The target is the PTS transporter subunit EIIB of Glaesserella parasuis.

Target sequence: MAPKIITALGGAENIEYLDFCLTRLRVQLKSKDKIDRKGLKAFGAAEVVQIVENNVHVIFGTKSESYANAINAILKKYLECLN

Starting nanobody, numbered sequentially along the chain: QVQLVESGGGLAKPGGSLRLSCVATGTDYKIQAMGWYRQAPGKDRELVAEITSRGSTNYADSVKGRFTISRDDAKNAVYLQMSDLKSEDTAVYYCNIMTFESSGNYFRKLYYWGQGTRVTVSS

This is the structural model for those sequences.
């Protein structure tokens, strides 16, 4: 699931910041225009909320923490091997 | 506490060469990407060249074939060899580095910028 969510957020290179709070992922992107909102909803997001600029909240409910952990592990490996 | 010190700017004639250097201090973290940006008067800051920790490079079209970026990880340094300089290369050149921090369910890219070094190309 985490690789699909990363792709729907515009890929690892598009993600500047990610954590979670209660029922949502909190994400800062380089470009919000690369978001696949339909994909995120198909992957279980109840809603995709734009805050300001390129900040987005993705409402995954109780899965948000486990998704943040899995996504962070992939992003860490991506940057450690940045090509 | 992270500091980037640029050097090597100055005055050059068209067709001339300059070599910019930038040394990063105050970080123990691996630097994932290093690069050079420039800003001419009245224009937005633009990417000139960038290089990743694995040595992959990316250049602005306007400088391809004339500029070469390189890095020295032992010194935490990045260099820009500028050749065949043109008047449109006149700008303030800024060094940039990217690191990241990650802690469990938290991820953030961190960017640091130098104060800039001026390059003037005029006949």
């Amino acid at each position: 699931m985490a690789p699909k969510i990363i792709t729907a957020l515009g890929g690892a290179e598009n993600i500047e910041y990610l954590d979670f709070c209660l029922t949502r992922l909190r994400v800062q992107l380089k470009s919000k225009d690369k978001i696949d909102r339909k994909g995120l909803k198909a992957f279980g997001a109840a809603e995709v909320v734009q805050i300001v600029e390129n900040n987005v909240h993705v409402i995954f409910g109780t899965k948000s923490e486990s998704y943040a952990n899995a996504i962070n592990a992939i992003l860490k490996k991506y940057l450690e091997c940045l090509n | 506490q992270v500091q980037l010190v640029e050097s090597g700017g100055g005055l050059a004639k068209p067709g001339g060469s300059l070599r910019l250097s930038c040394v990063a201090t105050g970080t123990d973290y691996k630097i994932q990407a290093m690069g050079w940006y420039r800003q001419a008067p009245g224009k937005d800051r633009e990417l000139v060249a960038e290089i990743t920790s694995r040595g992959s490079t990316n250049y602005a079209d306007s400088v391809k074939g004339r500029f070469t970026i390189s890095r020295d990880d032992a010194k935490n340094a990045v260099y820009l060899q500028m050749s065949d300089l043109k008047s449109e290369d006149t700008a303030v050149y800024y060094c940039n580095i990217m690191t990241f921090e990650s802690s469990g369910n938290y991820f953030r890219k961190l960017y640091y910028w130098g104060q800039g070094t001026r390059v003037t190309v005029s006949s």

All structures and binding outcomes here are computed predictions, and none has been measured.

In predicted binding, is the R108→E variant an improvement or a regression from the starting design? A large regression. The binder's R108, in CDR3, rests against the target's Y17, and with glutamate there the complex cannot be reliably modelled. Y17 lies on a strand that also carries the acidic E16 and D19, so turning a positive charge negative plausibly brings repulsion.

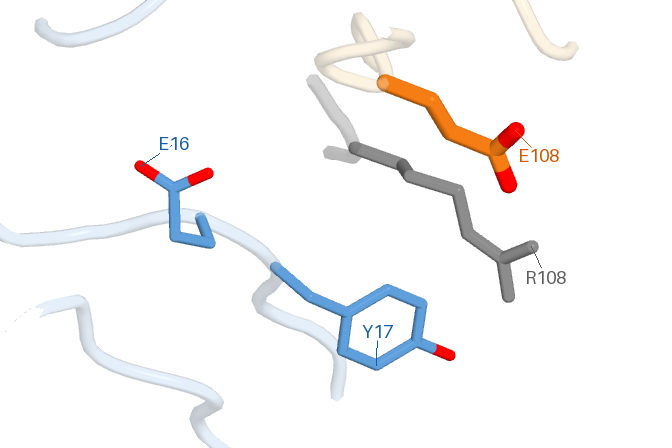
The binder's R108→E, overlaid on the earlier pose near target E16 and Y17, with the old side chain gray, the new one orange and target residues blue. In every panel, a dashed line is a polar contact in that particular model; a bond that most other predictions lack is treated as absent in the text.

Do S53→R and F107→W together leave predicted binding unchanged? No, it falls sharply. In CDR2, position 53 goes from grazing the target's L82 to lying against N83. In CDR3, F107 nestles among the target's I15, E16, L75 and L79 while its backbone hydrogen-bonds to L18. Tryptophan keeps those side-chain neighbours and adds Y17 and N72, but the L18 bond disappears, as does the backbone pairing of the binder's K109 with target E16. Despite new contacts elsewhere, the larger ring may be prying the loop off the strand, though the arginine could share the blame.

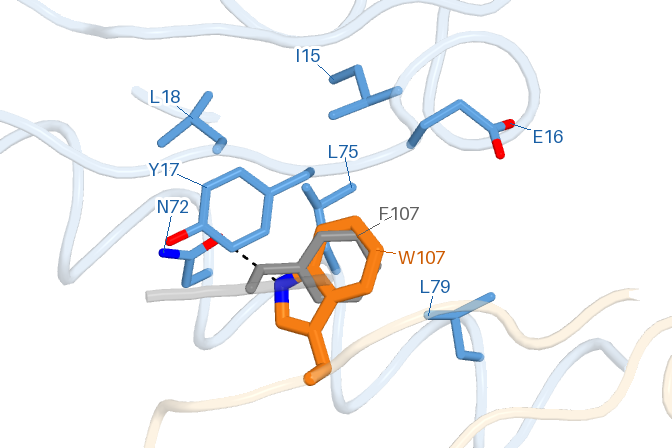
The binder's F107→W among target I15, E16, L18, N72, L75 and L79.

Is a variant with Y29→H and N105→G predicted to bind more tightly than the current lead, still the starting design? Yes, more tightly, and it becomes the lead. Position 29, in CDR1, makes no lasting target contact with either residue. At CDR3 position 105, glycine gives up asparagine's contact with the target's F20 but keeps the backbone hydrogen bond to N69. The contacts do not explain the gain; glycine may let the loop turn more easily, but neither swap is tested alone.

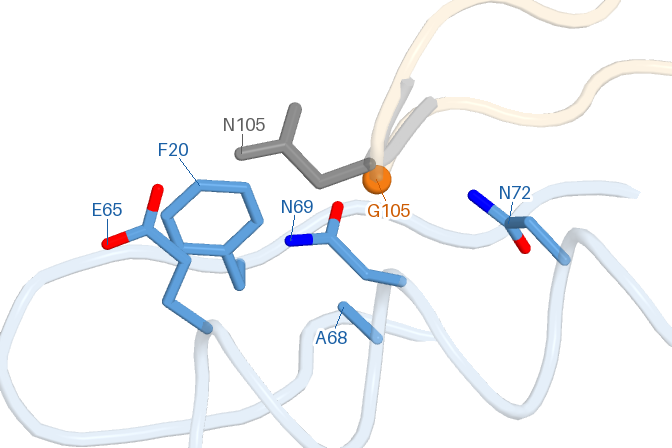
The binder's N105→G near target F20, A68, N69 and N72.

Is the combination of S53→T, F107→P and Y111→D expected to enhance affinity, reduce it or be neutral? It greatly reduces predicted affinity, and no dependable pose emerges. In the lead, S53 touches the target's N83, F107 bonds to L18 through its backbone, and Y111 in CDR3 lies against E16 and hydrogen-bonds to it. Proline has no backbone NH to donate, and aspartate would put a negative charge by E16. Either could hurt, and the three swaps cannot be separated.

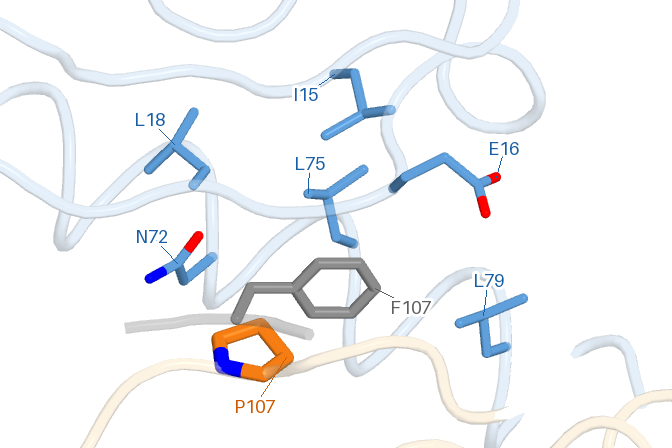
The binder's F107→P, overlaid on the earlier pose near target I15, L18, L75 and L79.

Suppose the nanobody carried K30→Y. Would it be predicted to bind more poorly? No, about as well as before, and the lead stands. This CDR1 lysine only brushes the target's E80, and tyrosine finds no consistent partner, so the position appears to contribute little.

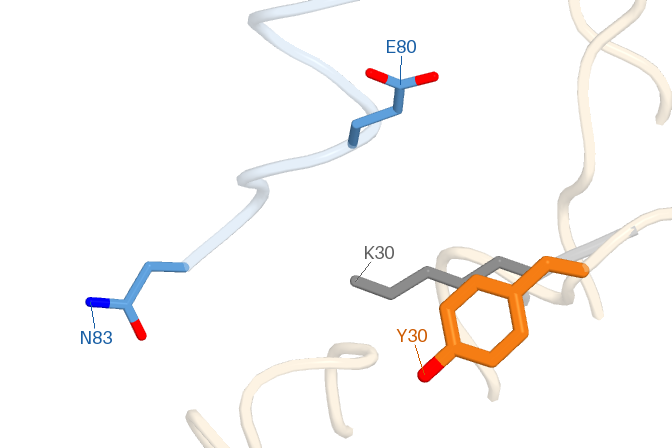
The binder's K30→Y near target E80 and N83.

Does modelling make the Y106→H variant an improvement or a regression? Neither; it performs on par with the lead and is not kept. Histidine at this CDR3 position rests on the target's Y17 and holds the backbone hydrogen bond to N72, just as tyrosine does. The binder's T52 also picks up target N83, with no evident benefit.

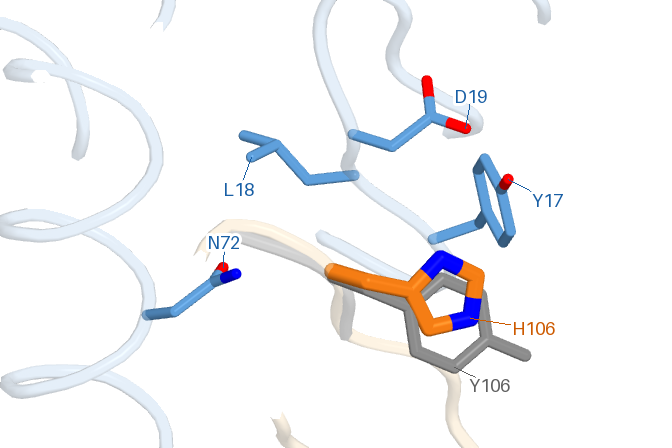
The binder's Y106→H near target Y17, D19 and N72.

Does S53→I leave computed binding unchanged? No, it goes up, and this variant takes the lead. Serine lies against the target's final residue, N83, whereas isoleucine settles against L82. Its CDR2 neighbours engage too: T52 and S56 contact target N83, and R54 forms a backbone-to-backbone hydrogen bond with L82. A branched hydrophobic side chain suits a leucine partner and probably steadies the target's tail against the loop.

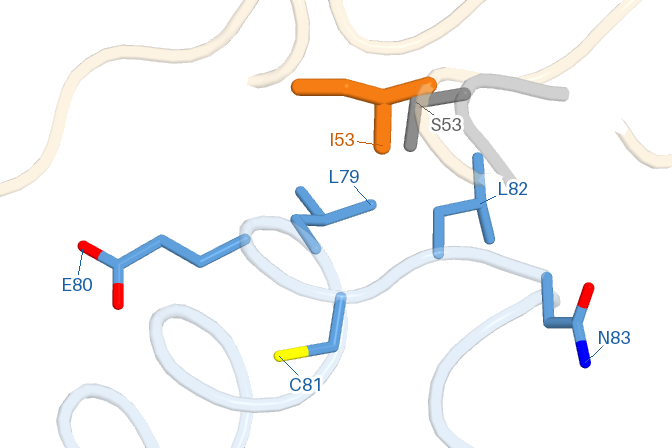
The binder's S53→I near target E80, C81, L82 and N83.

With S102→T, F107→S and R108→E, is the nanobody expected to bind more tightly than the current lead? No, far less tightly, and its placement on the target becomes uncertain. In the lead's CDR3, S102 hydrogen-bonds to the target's N72, F107 covers a hydrophobic patch and R108 leans on Y17. R108→E was very damaging alone and may be enough to explain this, so little can be concluded about the other two swaps.

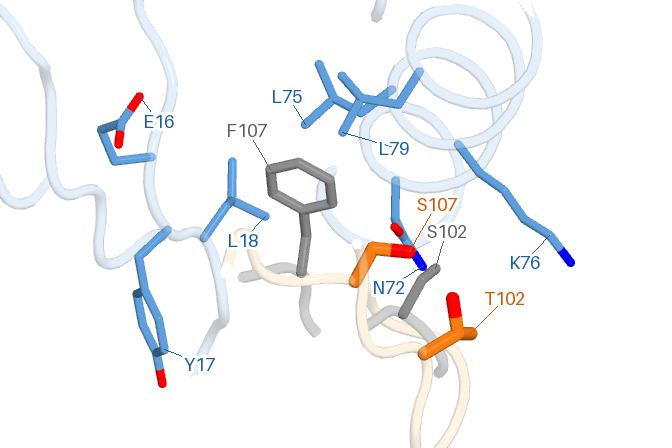
The binder's F107→S and S102→T, overlaid on the earlier pose near target L18, N72, L75 and L79.

How should S56→G with Y106→V be classed: affinity-enhancing, affinity-reducing or neutral? Neutral, by prediction, so the lead stays. Glycine in CDR2 retains only a faint touch of the target's N83. Valine keeps position 106's contact with target Y17 and its backbone bond to N72, and also reaches D19, while the binder's G104 loses its own bond to N72. Position 106 evidently does not need an aromatic ring.

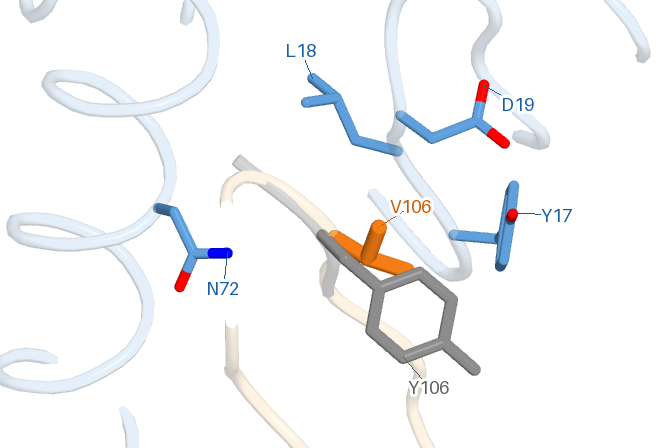
The binder's Y106→V near target Y17, D19 and N72.

If Y106→S and F107→V were both present, would the modelled binding be poorer? No, it would be about as good, and the lead is retained. The contacts nevertheless shift considerably. S106 stays by the target's Y17 and now hydrogen-bonds to the L18 backbone, while V107 leaves the hydrophobic patch to touch K76 and bond to N72 through its backbone. The binder's S102, G104 and G105 lose their bonds to the target's helix, but F100 gains target E80 and K109 gains the A12 backbone. The loop seems to find a compensating arrangement, so phenylalanine at 107 is not indispensable.

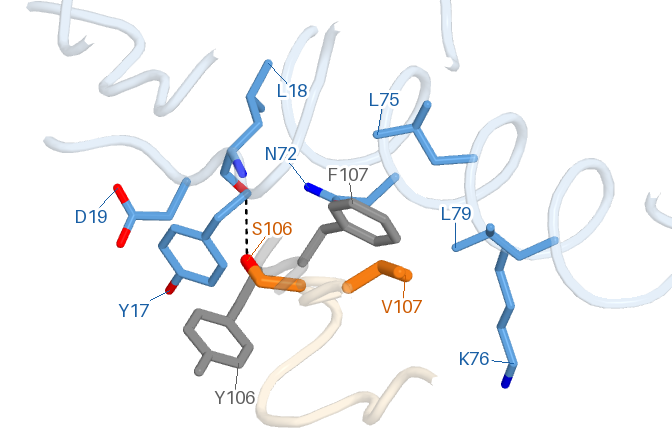
The binder's F107→V and Y106→S near target Y17, L18, N72 and K76.

Is the variant with F107→M and K109→E a predicted improvement or regression? A severe regression, with no trustworthy model of the complex. In the lead, K109 in CDR3 forms a salt bridge with the target's E16 and hydrogen-bonds to the backbone of E13 and I15. Methionine preserves the hydrophobic character of position 107, so the charge reversal is the likelier culprit, although this pair cannot establish that.

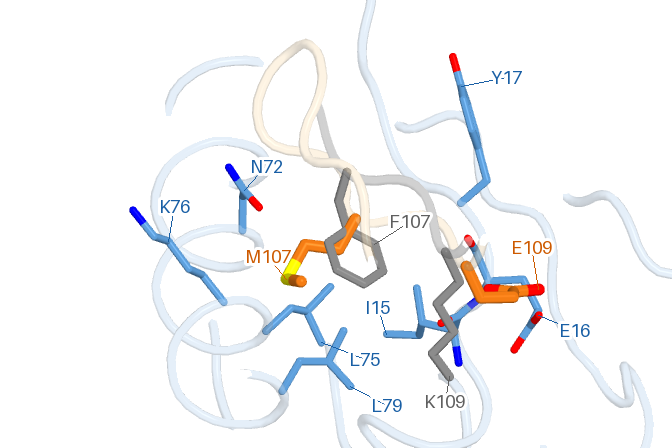
The binder's K109→E and F107→M, overlaid on the earlier pose near target I15, E16, L75 and L79.

Do R54→G, S103→T and G105→K leave predicted binding where it was? No, it goes down. Glycine at 54 keeps the backbone bond to the target's L82 but loses arginine's packing against C81, L82 and N83, and the binder's Q32, T52 and S56 also shed contacts. T103 in CDR3 gains a backbone bond to target N72, while K105 loses the one to N69 and merely skims L18, D19 and F20. Losses in both loops probably outweigh the gain.

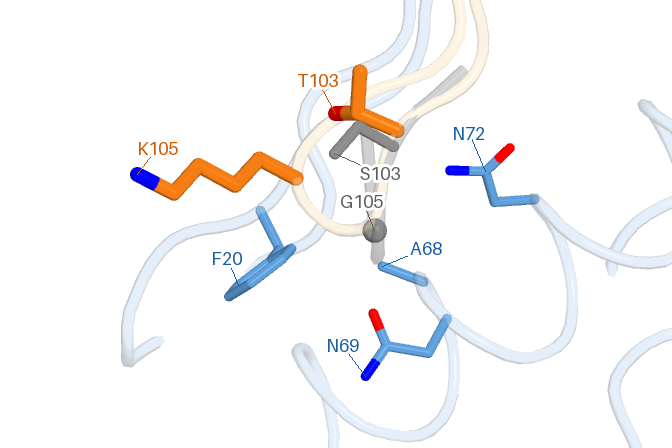
The binder's G105→K and S103→T near target F20, N69 and N72.

Do I53→Y and F100→E make for tighter predicted binding than the current lead's? No, much weaker binding, with no convincing pose. In the lead, I53 meets the target's L82, and F100 in CDR3 lies across K76 and L79. Glutamate might pair with that lysine, but it would cover the leucine poorly and sit near the acidic E80. Tyrosine may also be too bulky at 53, and either swap could be responsible.

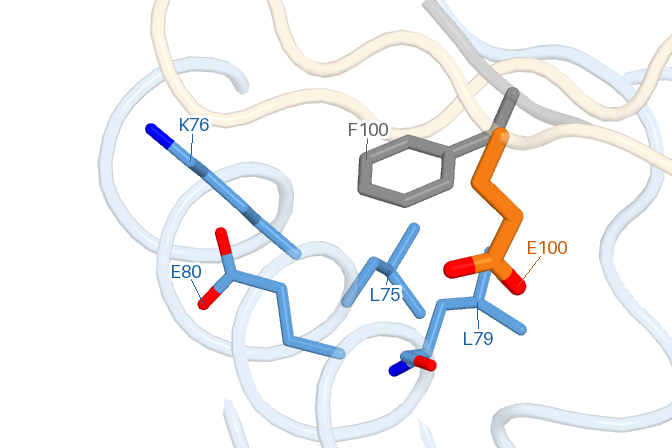
The binder's F100→E, overlaid on the earlier pose near target K76, L79 and E80.

Would Q32→L with G105→S count as enhancing, reducing or neutral for affinity? Strongly reducing, according to the prediction. Leucine in CDR1 contacts the target's L79 as glutamine does. Serine keeps the backbone bond to target N69 and adds contacts with F20, A68 and N69. Meanwhile, the binder's T52 lets go of target L82, and R54 of C81. A side chain at 105 or a changed shape at 32 may shift the binder enough to loosen CDR2, but the contacts hardly account for so large a drop.

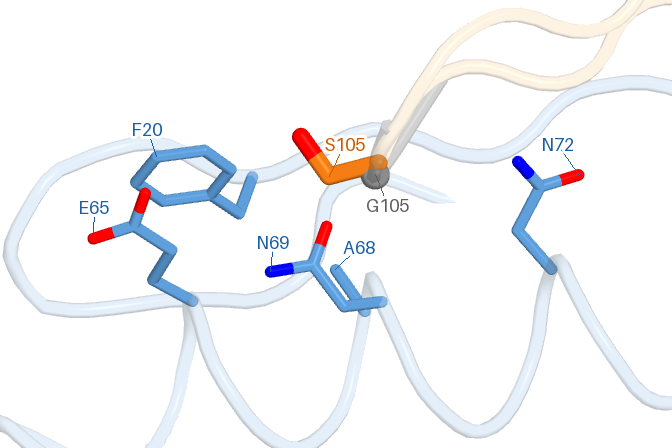
The binder's G105→S near target F20, A68 and N69.

Suppose R54→S were introduced. Would predicted binding suffer? No, it holds about level, and the lead is unchanged. Serine loses arginine's packing along the target's tail but retains the backbone pairing with L82 and adds hydrogen bonds to the L82 backbone and N83. Those polar contacts, which a glycine has no side chain to make, seem to compensate.

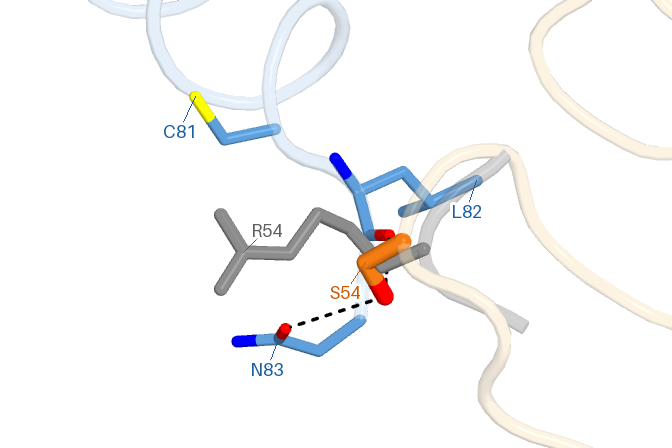
The binder's R54→S near target C81, L82 and N83.

Is K109→E by itself an improvement or a regression in computed binding? A major regression, and the binder no longer docks in a reliable way. Glutamate cannot replace the lysine's salt bridge to the target's E16 or donate side-chain hydrogen bonds to the E13 and I15 backbone. It would remove the like-charge pairing with the target's K30, but facing E16 with another acid apparently costs far more. This swap could by itself account for the earlier result with F107→M.

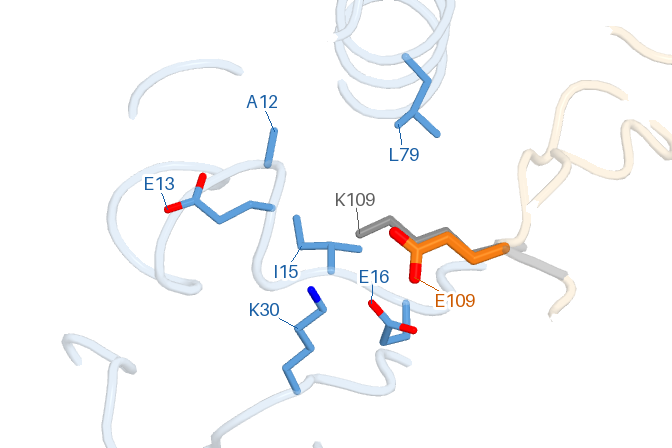
The binder's K109→E, overlaid on the earlier pose near target E13, I15, E16 and K30.

Do Q32→A, T52→Y and S56→G leave modelled binding unchanged? No, it rises, and the variant becomes the current lead. Alanine still touches the target's L79. Tyrosine in CDR2 forfeits threonine's hydrogen bond to the L82 backbone but stays against L82 and N83, and G56 now bonds to N83 through its backbone. The binder's I53 extends to target E80 and C81 and pairs its backbone with L82. CDR2 appears to fit the tail more closely, though no single swap can claim the credit.

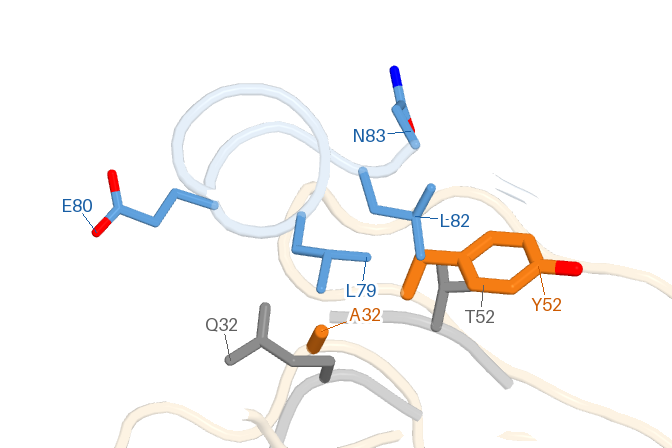
The binder's T52→Y and Q32→A near target L79, L82 and N83.

Is a variant with A33→V, Y52→V and S103→V predicted to bind more tightly than the current lead? No, about as tightly, so it is not adopted. Position 33 in CDR1 still only grazes the target's L82, as 103 does N72, and V52 keeps contact with L82 and N83. The binder's I53 loses target C81 and its backbone bond to L82, and G56 loses its bond to N83. Neither those bonds nor the ring at 52 therefore seems essential.

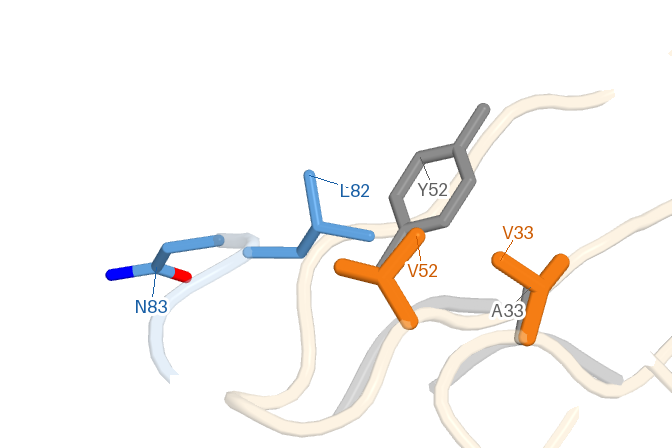
The binder's Y52→V and A33→V near target L82 and N83.

The best design carries Y29→H, Q32→A, T52→Y, S53→I, S56→G and N105→G. It has a confidently modelled interface and is predicted to bind far better than the starting nanobody.

Final sequence: QVQLVESGGGLAKPGGSLRLSCVATGTDHKIAAMGWYRQAPGKDRELVAEIYIRGGTNYADSVKGRFTISRDDAKNAVYLQMSDLKSEDTAVYYCNIMTFESSGGYFRKLYYWGQGTRVTVSS

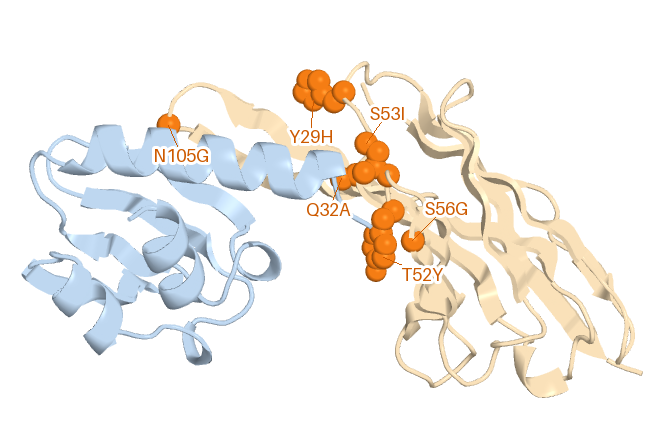
The final complex, with the target pale blue, the binder pale orange and side chains that differ from the start as orange spheres.

The predictions favor a binder whose CDR3 runs along the target's E16–L18 strand and the helix from N69 to L79. The clearest preferences are for lysine at binder position 109, facing target E16, and arginine at 108, beside Y17; glutamate at either should be avoided. The best design also uses F100 and F107 to cover the area around target L79, Y111 to engage E16, and S102 to bond with N72. Variants with tryptophan, proline, serine or methionine at 107, or acids at 100 or 111, fare badly, always alongside other swaps, while valine at 107 is tolerated with serine at 106. Glycine looks preferable at 105, though it is never tested alone, and 106 accepts varied side chains.

In CDR2, the predictions favor a close fit to the target's C81–N83 tail, with isoleucine at binder position 53 the best-supported gain. Position 54 takes arginine or serine, and tyrosine or valine at 52 works in designs with alanine at 32 and glycine at 56. Added contacts do not by themselves improve predicted binding, especially when backbone bonds along the target's strand or tail are lost in exchange.